A nanobody against an actinomycete deazaflavin-dependent oxidoreductase

The surface covered by the nanobody consisted of several beta strands, their connecting loops and a proline-rich C-terminal tail, with exposed hydrophobic side chains lying among charged ones. It belonged to a deazaflavin-dependent oxidoreductase of the nitroreductase family, from Actinomycetes. All structures and binding effects described here were computed estimates, and experiments would be needed to confirm them.

Target sequence: MPTVPSDEEFRTYNEGVIREFRANRGTVSRPPFPILLLTTTGARTGRRATVPLGFGVDDEGRVFVVASKAGSPTHPAWFHNLRADPVVTVELGAGSYRARAVVTTGEERDRLYRLVSDGTSAYEQNTDRKFPVIVLEGVPAPA

Starting nanobody sequence: QVQLVESGGGLVQPGRSLRLSCAASGYDEEIFFMAWYRQAPGKQRELVASIVLDVITKYADSVKGRFTISRDNGKNTVYLQMNSLKPEDTAVYYCNVFRNSYWGQGTQVTVSS

Predicted starting complex, target first:
């Protein structure tokens, strides 16, 4: 039977994606869709952790991510991290920005989620399961 | 303190083009969100176009295909190329950075026969 990739295998894959992203001004060959890099601060450890994520953009140009984590028994570490410290770093294209992560709720969450769900995949996710949707709104550097 | 200087407005005939520029100063890092808004007399200010870094662009439906937002890599200058101008495009155009946080004083665009 196929086994779930180990944490080391998953980390190695992400490290490769991150390296490609930075070398190619934000373009990667895998996954085959646009991504950003999100860097959060570990809630318990204080260490910074960077992950590649797919993202959406709303009609006002706000960048957001969805914590869907298929197959995971728990929330991803980056979600816990941004709840503890919502000031994060986002790399997008060849640039980066400091952002405040805002976990959306209610009608706003639902609206943003619909922007990234395919019409066909929306049916699969209408079953009371609500993935967190997090807006990554840029903030100026402190003076 | 971020300061914004707009330029490029004017009076033009329908069908012509203008290019607006907005230079941001007083900020050392790359500005992640830059945008153009406009406000016609008696109307609310509306988003015309926005750009996140140099990657993600959005446009109002009324200007799609005619206007192009762009920026120089590594500079905090944003441009709006306005082609095929119509009288309905007449407005004061405002530069905005950091999503409603800093605004320019505006530049008048008038499209008239």
């Amino acid at each position: 039977m196929p086994t779930v990739p180990s944490d080391e295998e998953f980390r190695t894959y992400n490290e490769g994606v991150i390296r490609e992203f930075r070398a190619n001004r934000g373009t990667v060959s895998r996954p085959p869709f646009p991504i950003l890099l999100l860097t959060t601060t570990g809630a318990r450890t204080g260490r910074r952790a960077t992950v590649p994520l797919g993202f959406g953009v709303d009609d006002e140009g706000r960048v957001f991510v969805v914590a869907s984590k298929a197959g995971s028994p728990t929330h991803p570490a980056w979600f816990h991290n941004l709840r503890a410290d919502p000031v994060v770093t986002v790399e997008l294209g060849a640039g980066s920005y400091r952002a405040r992560a805002v976990v959306t709720t209610g009608e706003e969450r639902d609206r943003l989620y619909r922007l990234v769900s395919d019409g066909t995949s929306a049916y699969e996710q209408n079953t009371d399961r609500k993935f967190p949707v997090i807006v990554l709104e840029g903030v100026p550097a402190p003076a | 303190q971020v300061q914004l200087v707009e330029s490029g407005g004017g009076l033009v005939q329908p069908g012509r083009s203008l290019r607006l520029s907005c230079a941001a100063s007083g900020y050392d890092e790359e500005i992640f969100f830059m945008a153009w808004y406009r406000q016609a007399p008696g109307k609310q200010r509306e988003l015309v176009a926005s750009i996140v870094l140099d990657v993600i662009t959005k446009y109002a439906d009324s200007v799609k295909g005619r206007f192009t937002i762009s920026r120089d890599n590594g500079k905090n200058t944003v441009y709006l190329q306005m082609n095929s101008l119509k009288p309905e495009d007449t407005a004061v155009y405002y530069c905005n950075v950091f999503r409603n946080s800093y605004w320019g004083q505006g530049t008048q665009v008038t499209v008239s026969s």

Residues were numbered sequentially along each chain, without an antibody numbering scheme. In the starting model, the binder's CDR1 loop lay against the target's tail and Tyr97, with binder Glu29 forming a salt bridge to target Arg98. CDR2 covered target Val57, Gly61, Leu92 and Gly95. In CDR3, Phe98 rested on target Val139 and Pro140, and Arg99 paired with target Glu137. Every substitution was made in the binder, and each variant was compared with the parent sequence, meaning the best design up to that point.

Variant 1 carried Y27W in CDR1, and the computed effect on binding was strongly positive. Tyr27 had rested on target Pro140 and hydrogen-bonded to the backbone of Ala141, whereas Trp27 only grazed Pro140. Binder Glu29 took over the hydrogen bond and also settled against Ala141, while CDR2 lost some contact with target Val57 and Leu92. The larger ring may have helped by reseating the loop, since its own contacts did not explain the gain. This variant became the parent sequence.

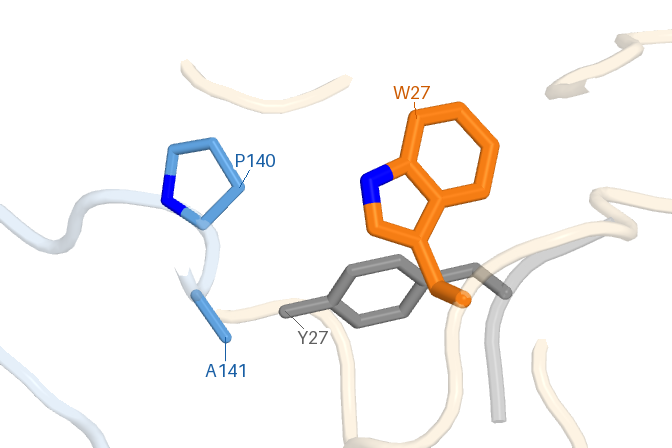
Y27W near target Pro140 and Ala141, with the old side chain in gray, the new one in orange and target residues in blue. The close-ups each come from a single predicted structure, whose polar contacts are dashed; a bond that most other predictions lack is treated as absent in the text.

Given F32V in CDR1 and F98I in CDR3, variant 2 was expected to fall far short of the parent sequence in binding. Phe32 had spanned target Tyr97, Glu137 and Gly138, but valine reached only Tyr97. Phe98 had covered target Gly138 through Pro140, but isoleucine kept only Pro140. The pose shifted, and the salt bridge from binder Glu29 to target Arg98 disappeared. Replacing both flat rings with beta-branched side chains may have unseated the binder, although their separate effects were unknown.

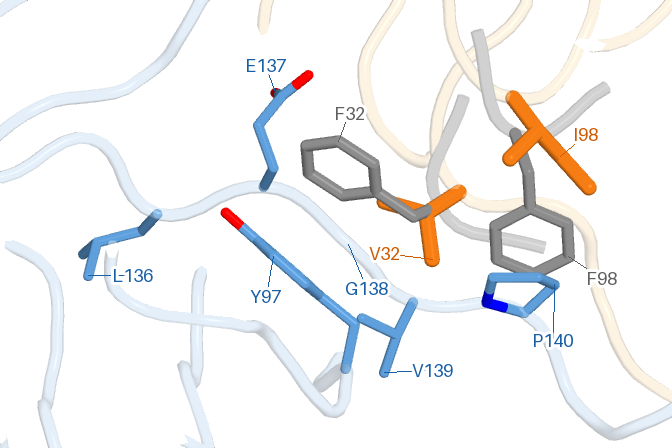
F32V and F98I beside target Tyr97 and the stretch from Leu136 to Pro140.

Variant 3, with E30F and F32Q in CDR1, was predicted to bind about as well as the parent sequence. Glu30 had only brushed target Gly95 and Ser96, and phenylalanine found no lasting contact there. Gln32 still lay against target Tyr97 and Gly138 but no longer against Glu137. Binder Arg99 gained contacts with target Gly61 and Arg62 as binder Lys58 lost its own with Asp58 and Gly61. A ring at position 32 therefore seemed dispensable in this combination, perhaps because glutamine was long enough to cover much of the same surface. The parent was retained.

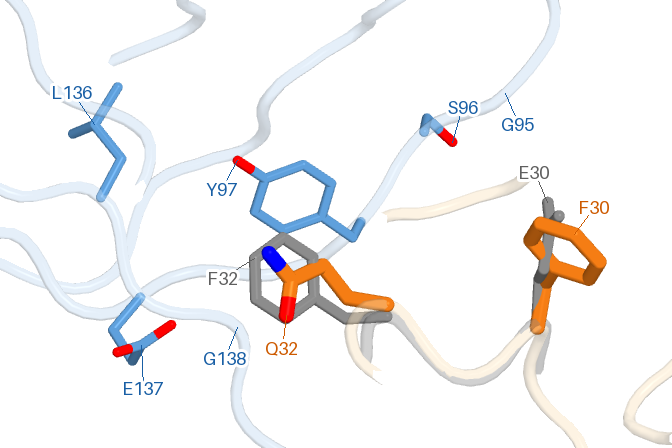
E30F and F32Q near target Gly95, Ser96, Tyr97, Glu137 and Gly138.

For variant 4, V52P and L53Y in CDR2 were computed to be strongly negative for binding. Val52 had lightly touched target Gly61 and Leu92, and Leu53 had sat against Leu92, Gly95 and Tyr97. The variant could not be placed reliably on the target, so its contacts were unknown. Proline restricts the backbone and tyrosine needs more room than leucine, and either could have disturbed the loop.

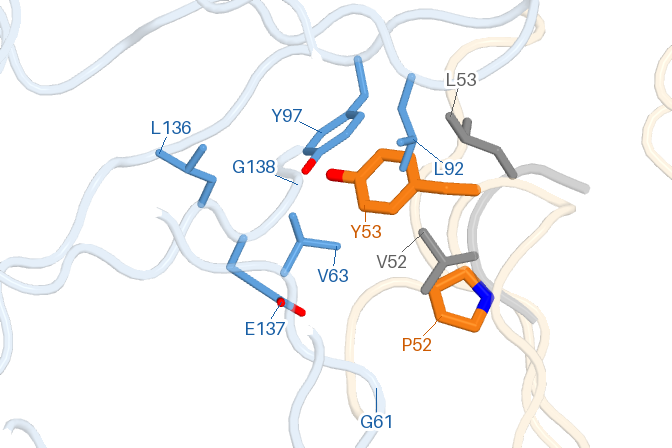
V52P and L53Y laid onto the parent's pose, near target Gly61, Val63, Leu92 and Tyr97.

With E29D alone, variant 5 was expected to fall short of the parent sequence. Glu29 had formed a salt bridge with target Arg98, lain against Pro140 and Ala141, and hydrogen-bonded to the Ala141 backbone. Asp29 kept only a glancing contact with Ala141. The charge was unchanged, so the side chain, shorter by one methylene, probably could not reach the same partners from this loop arrangement.

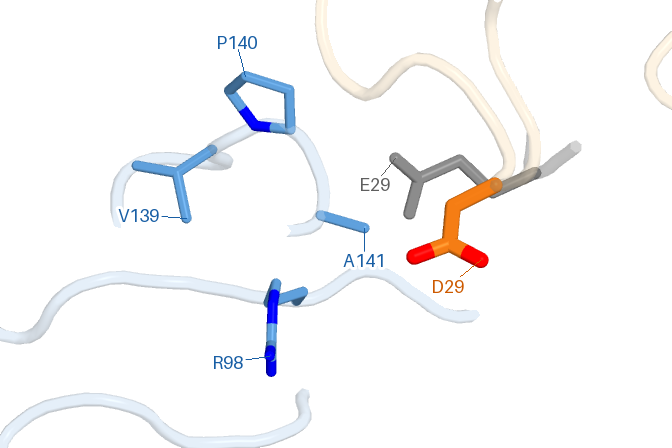
E29D near target Arg98, Val139, Pro140 and Ala141.

Variant 6 combined W27V and F98R, and it was predicted to bind much worse. In the parent, Trp27 had grazed target Pro140 and Phe98 had covered Gly138, Val139 and Pro140. No dependable pose emerged for the variant. Removing both aromatic rings near the proline, and placing a charge against a largely nonpolar patch, were plausible causes that could not be separated.

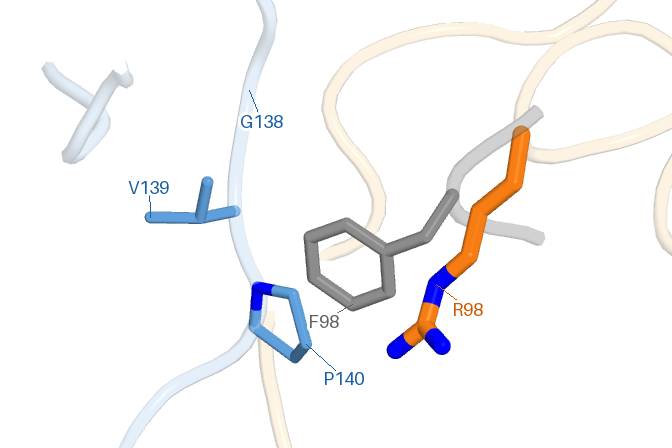
F98R beside target Gly138, Val139 and Pro140.

Variant 7 introduced D28S in CDR1 and I56W in CDR2, and the computed outcome was positive for binding. Neither aspartate nor serine at position 28 held a stable contact. Ile56 had touched only target Val57, while Trp56 extended across Val57, Asp59, Glu60 and Gly61, a turn where a broad ring could lie close to the backbone. Binder Glu30 gained a hydrogen bond to the target Ser96 backbone, and binder Lys58 lost its contacts with Asp58 and Gly61. The wider coverage offered a likely explanation, though removing the charge at position 28 could also have mattered. Both substitutions entered the parent sequence.

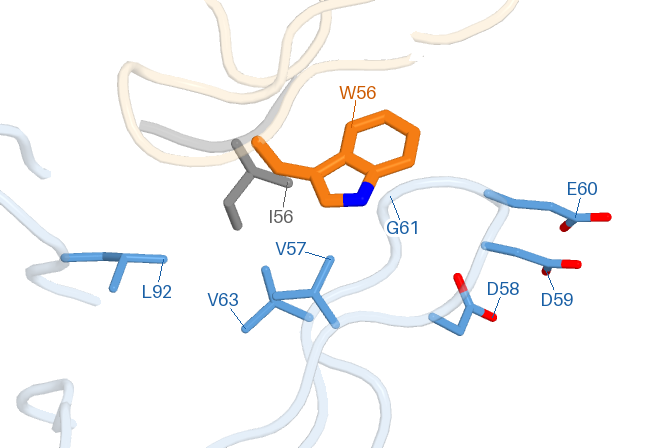
I56W beside target Val57 through Gly61, Val63 and Leu92.

Given E29D and F32Y in CDR1, variant 8 was expected to surpass the parent sequence. Tyr32 kept the ring contacts with target Tyr97 and Gly138, gave up Val63, and hydrogen-bonded to Glu137, a natural partner for its hydroxyl. Glu29 had contacted target Pro140 and Ala141 but no longer bridged to Arg98 in this parent. Asp29 formed that salt bridge and stayed against Ala141. The tail also gained contacts, with binder Val2 on Pro142, Trp27 on Pro140 and the Gly26 backbone bonded to that of Ala143. Since E29D alone had been unfavorable earlier, its effect may have depended on its neighbors, or F32Y may have outweighed it. Both were carried forward.

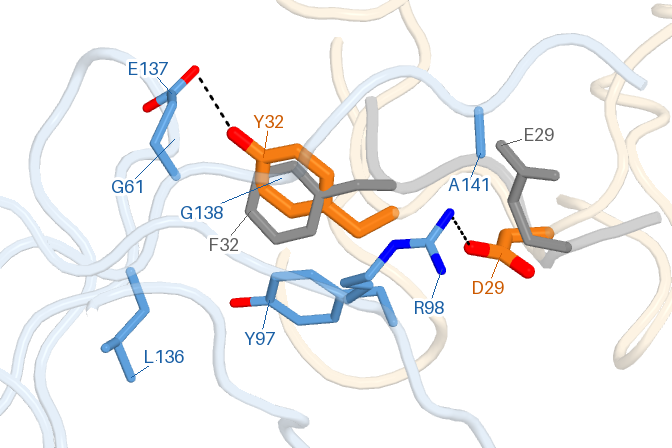
E29D and F32Y near target Tyr97, Arg98, Glu137, Gly138 and Ala141.

Variant 9, with L53T in CDR2 and F98L in CDR3, was predicted to bind about the same as its parent. Thr53 preserved the leucine's contacts with target Leu92, Gly95 and Tyr97 and added a hydrogen bond to the Leu92 backbone. Leu98 kept target Pro140 but lost Gly138 and Val139, and binder Tyr102 left Pro140. Either the changes offset each other or both were well tolerated. Neither was adopted.

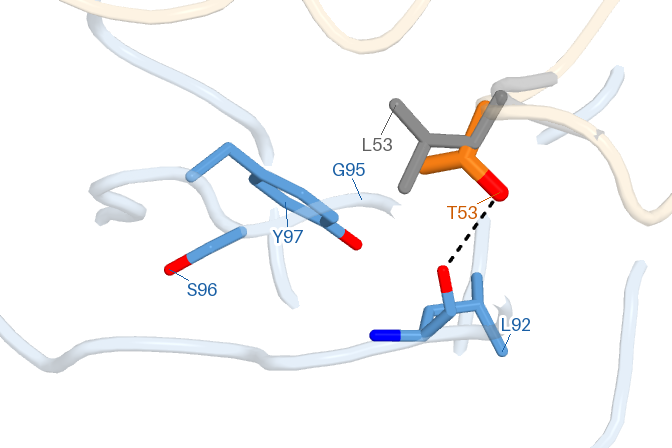
L53T beside target Leu92, Gly95, Ser96 and Tyr97.

For variant 10, W56V and F98G were computed to be negative for binding. Val56 touched target Phe55, Val57 and Leu92 but lost the tryptophan's reach to Asp59 and Gly61. Gly98, with no side chain, left the patch from target Gly138 to Pro140 that phenylalanine had covered. Binder Val2, Trp27 and Ser28 also lost contacts with the tail. Scattered new contacts from CDR2 and the framework apparently did not make up for shrinking both large side chains.

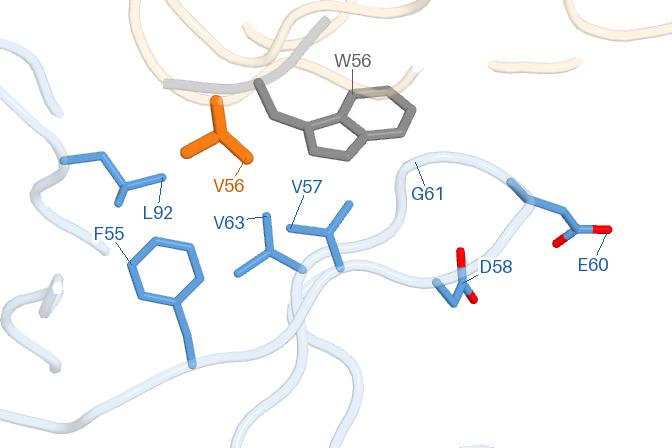
W56V near target Phe55, Val57, Gly61 and Leu92.

With K58N in CDR2 and R99E in CDR3, variant 11 was expected to fall well below the parent sequence. Lys58 had hydrogen-bonded to the backbone of target Asp59, and Arg99 had lain along target Arg62 while pairing with Glu137. The variant had no reliable modelled position. Both substitutions removed positive charge beside an acidic surface, and Glu99 would have faced a like charge in Glu137, so electrostatic mismatch was a reasonable inference.

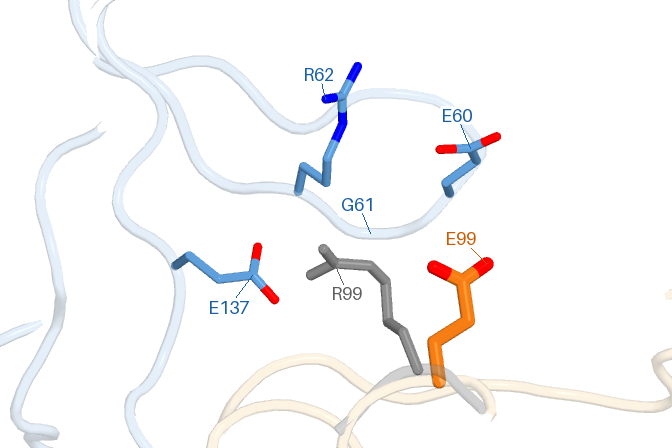
R99E laid onto the parent's pose, near target Glu60, Gly61, Arg62 and Glu137.

Variant 12 carried L53T alone, and its predicted binding was essentially unchanged. Threonine again kept the contacts with target Leu92, Gly95 and Tyr97 and bonded to the Leu92 backbone. Binder Glu30 gained contact with target Gly95, while binder Arg99 sat close to the like charge of target Arg62. The new hydrogen bond may only have repaid the cost of burying a hydroxyl. The result also suggested that F98L had cost little in variant 9. Leu53 stayed.

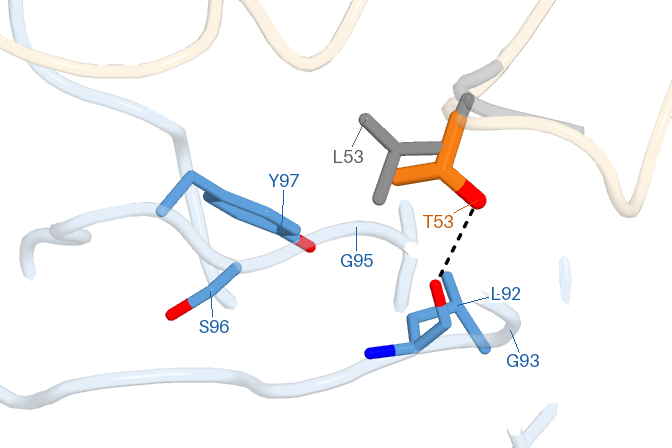
L53T near target Leu92, Gly93, Gly95, Ser96 and Tyr97.

In variant 13, V55F and W56I in CDR2 were computed to be negative for binding. Binder Phe55 kept the valine's contact with target Leu92 and added Gly93. Ile56 touched target Val57 and Leu92 but no longer Asp59 or Gly61, and binder Val2, Gly26 and Trp27 lost contacts with the tail. The pattern resembled variant 10 and was consistent with a preference for tryptophan at position 56, although a cost from V55F could not be excluded.

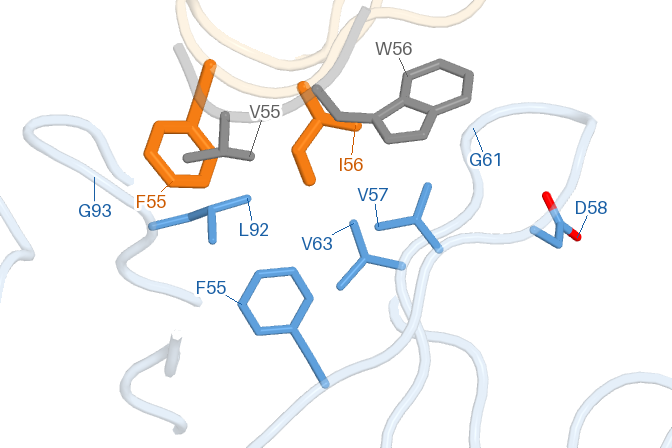
V55F and W56I near target Phe55, Val57, Gly61, Leu92 and Gly93.

Given S28K in CDR1 and V52L in CDR2, variant 14 was expected to roughly equal the parent sequence. Ser28 had by then been hydrogen-bonding to the backbone of target Ala141 and touching Ala143, and lysine kept only the Ala143 contact. Binder Val2, Gly26 and Trp27 also lost contacts at the tip of the tail. Leu52 traded the valine's contact with target Gly61 for Val57 and Val63. That hydrophobic gain may have balanced the losses, or the tip may have contributed little. The parent was kept.

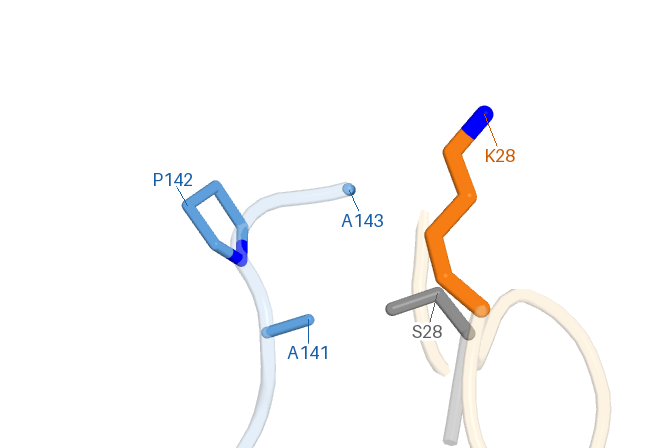
S28K beside target Ala141, Pro142 and Ala143.

Variant 15, with E30N in CDR1 and F98P in CDR3, was predicted to bind much worse. Asn30 preserved the glutamate's hydrogen bond to the target Ser96 backbone, but Pro98 made no lasting contact with the Gly138 to Pro140 patch. Binder Asp54 left target Gly93 and Ala94 and paired with Arg25. Proline, which both uncovered the patch and would constrain CDR3, was the likelier cause, though it was not tested alone.

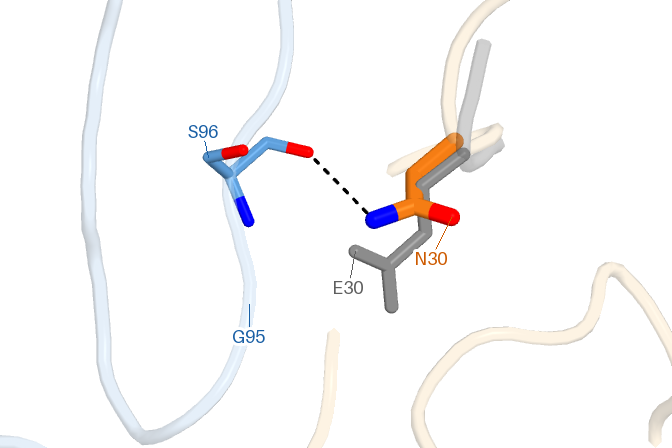
E30N beside target Gly95 and Ser96.

For variant 16, G26Y in CDR1 and D54S in CDR2 were computed to be strongly negative for binding. Gly26 had shared a backbone hydrogen bond with target Ala143, and Asp54 had lain against target Gly93 and Ala94, bonding to the Ala94 backbone. Neither replacement stayed in contact, and binder Val2, Trp27 and Ser28 also lost contacts with the tail. Tyrosine may have disfavored a loop shape open to glycine, and serine may have been too short to hold the target's turn.

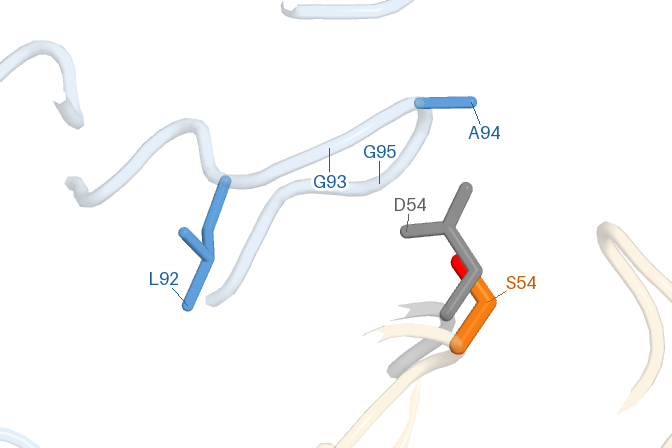
D54S near target Leu92, Gly93, Ala94 and Gly95.

The best design overall was variant 8, carrying Y27W, D28S, E29D, F32Y and I56W. It was predicted to bind far better than the starting nanobody, and its interface was modelled with confidence.

Final nanobody sequence: QVQLVESGGGLVQPGRSLRLSCAASGWSDEIYFMAWYRQAPGKQRELVASIVLDVWTKYADSVKGRFTISRDNGKNTVYLQMNSLKPEDTAVYYCNVFRNSYWGQGTQVTVSS

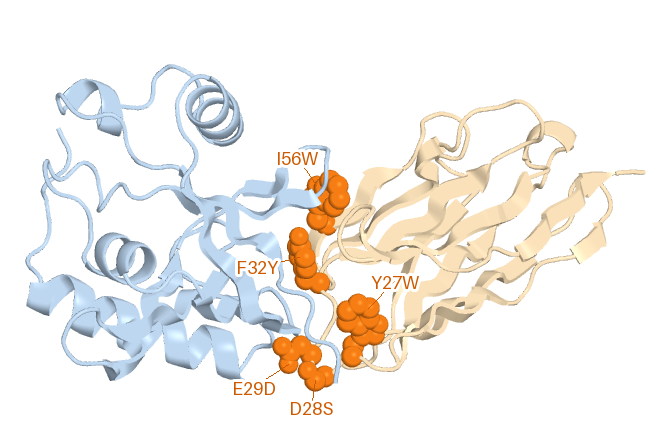
The whole final complex, with the target in pale blue, the binder in pale orange and the side chains that differ from the start as orange spheres.

For this target, the predictions favored large rings at several binder positions. Tryptophan at 27, beside target Pro140, was the only gain isolated to one substitution. The best design also placed tryptophan at 56 across target Val57 to Gly61, and tyrosine at 32 against Tyr97 with its hydroxyl on Glu137. Position 98 suited phenylalanine, or apparently leucine, over Pro140, and position 53 accepted leucine or threonine against Leu92.

Around these, the models favored keeping Arg99 opposite target Glu137, Lys58 beside the acidic turn, and an acid at 29 near target Arg98, with the better length seemingly dependent on the surrounding residues. Gly26 and Asp54 appeared worth preserving, while positions 28 and 30 seemed more permissive. The changes to avoid, mostly inferred from paired substitutions, were proline at 52 or 98, valine at 27 or 32, isoleucine, glycine or arginine at 98, smaller side chains at 56, and a negative charge facing Glu137.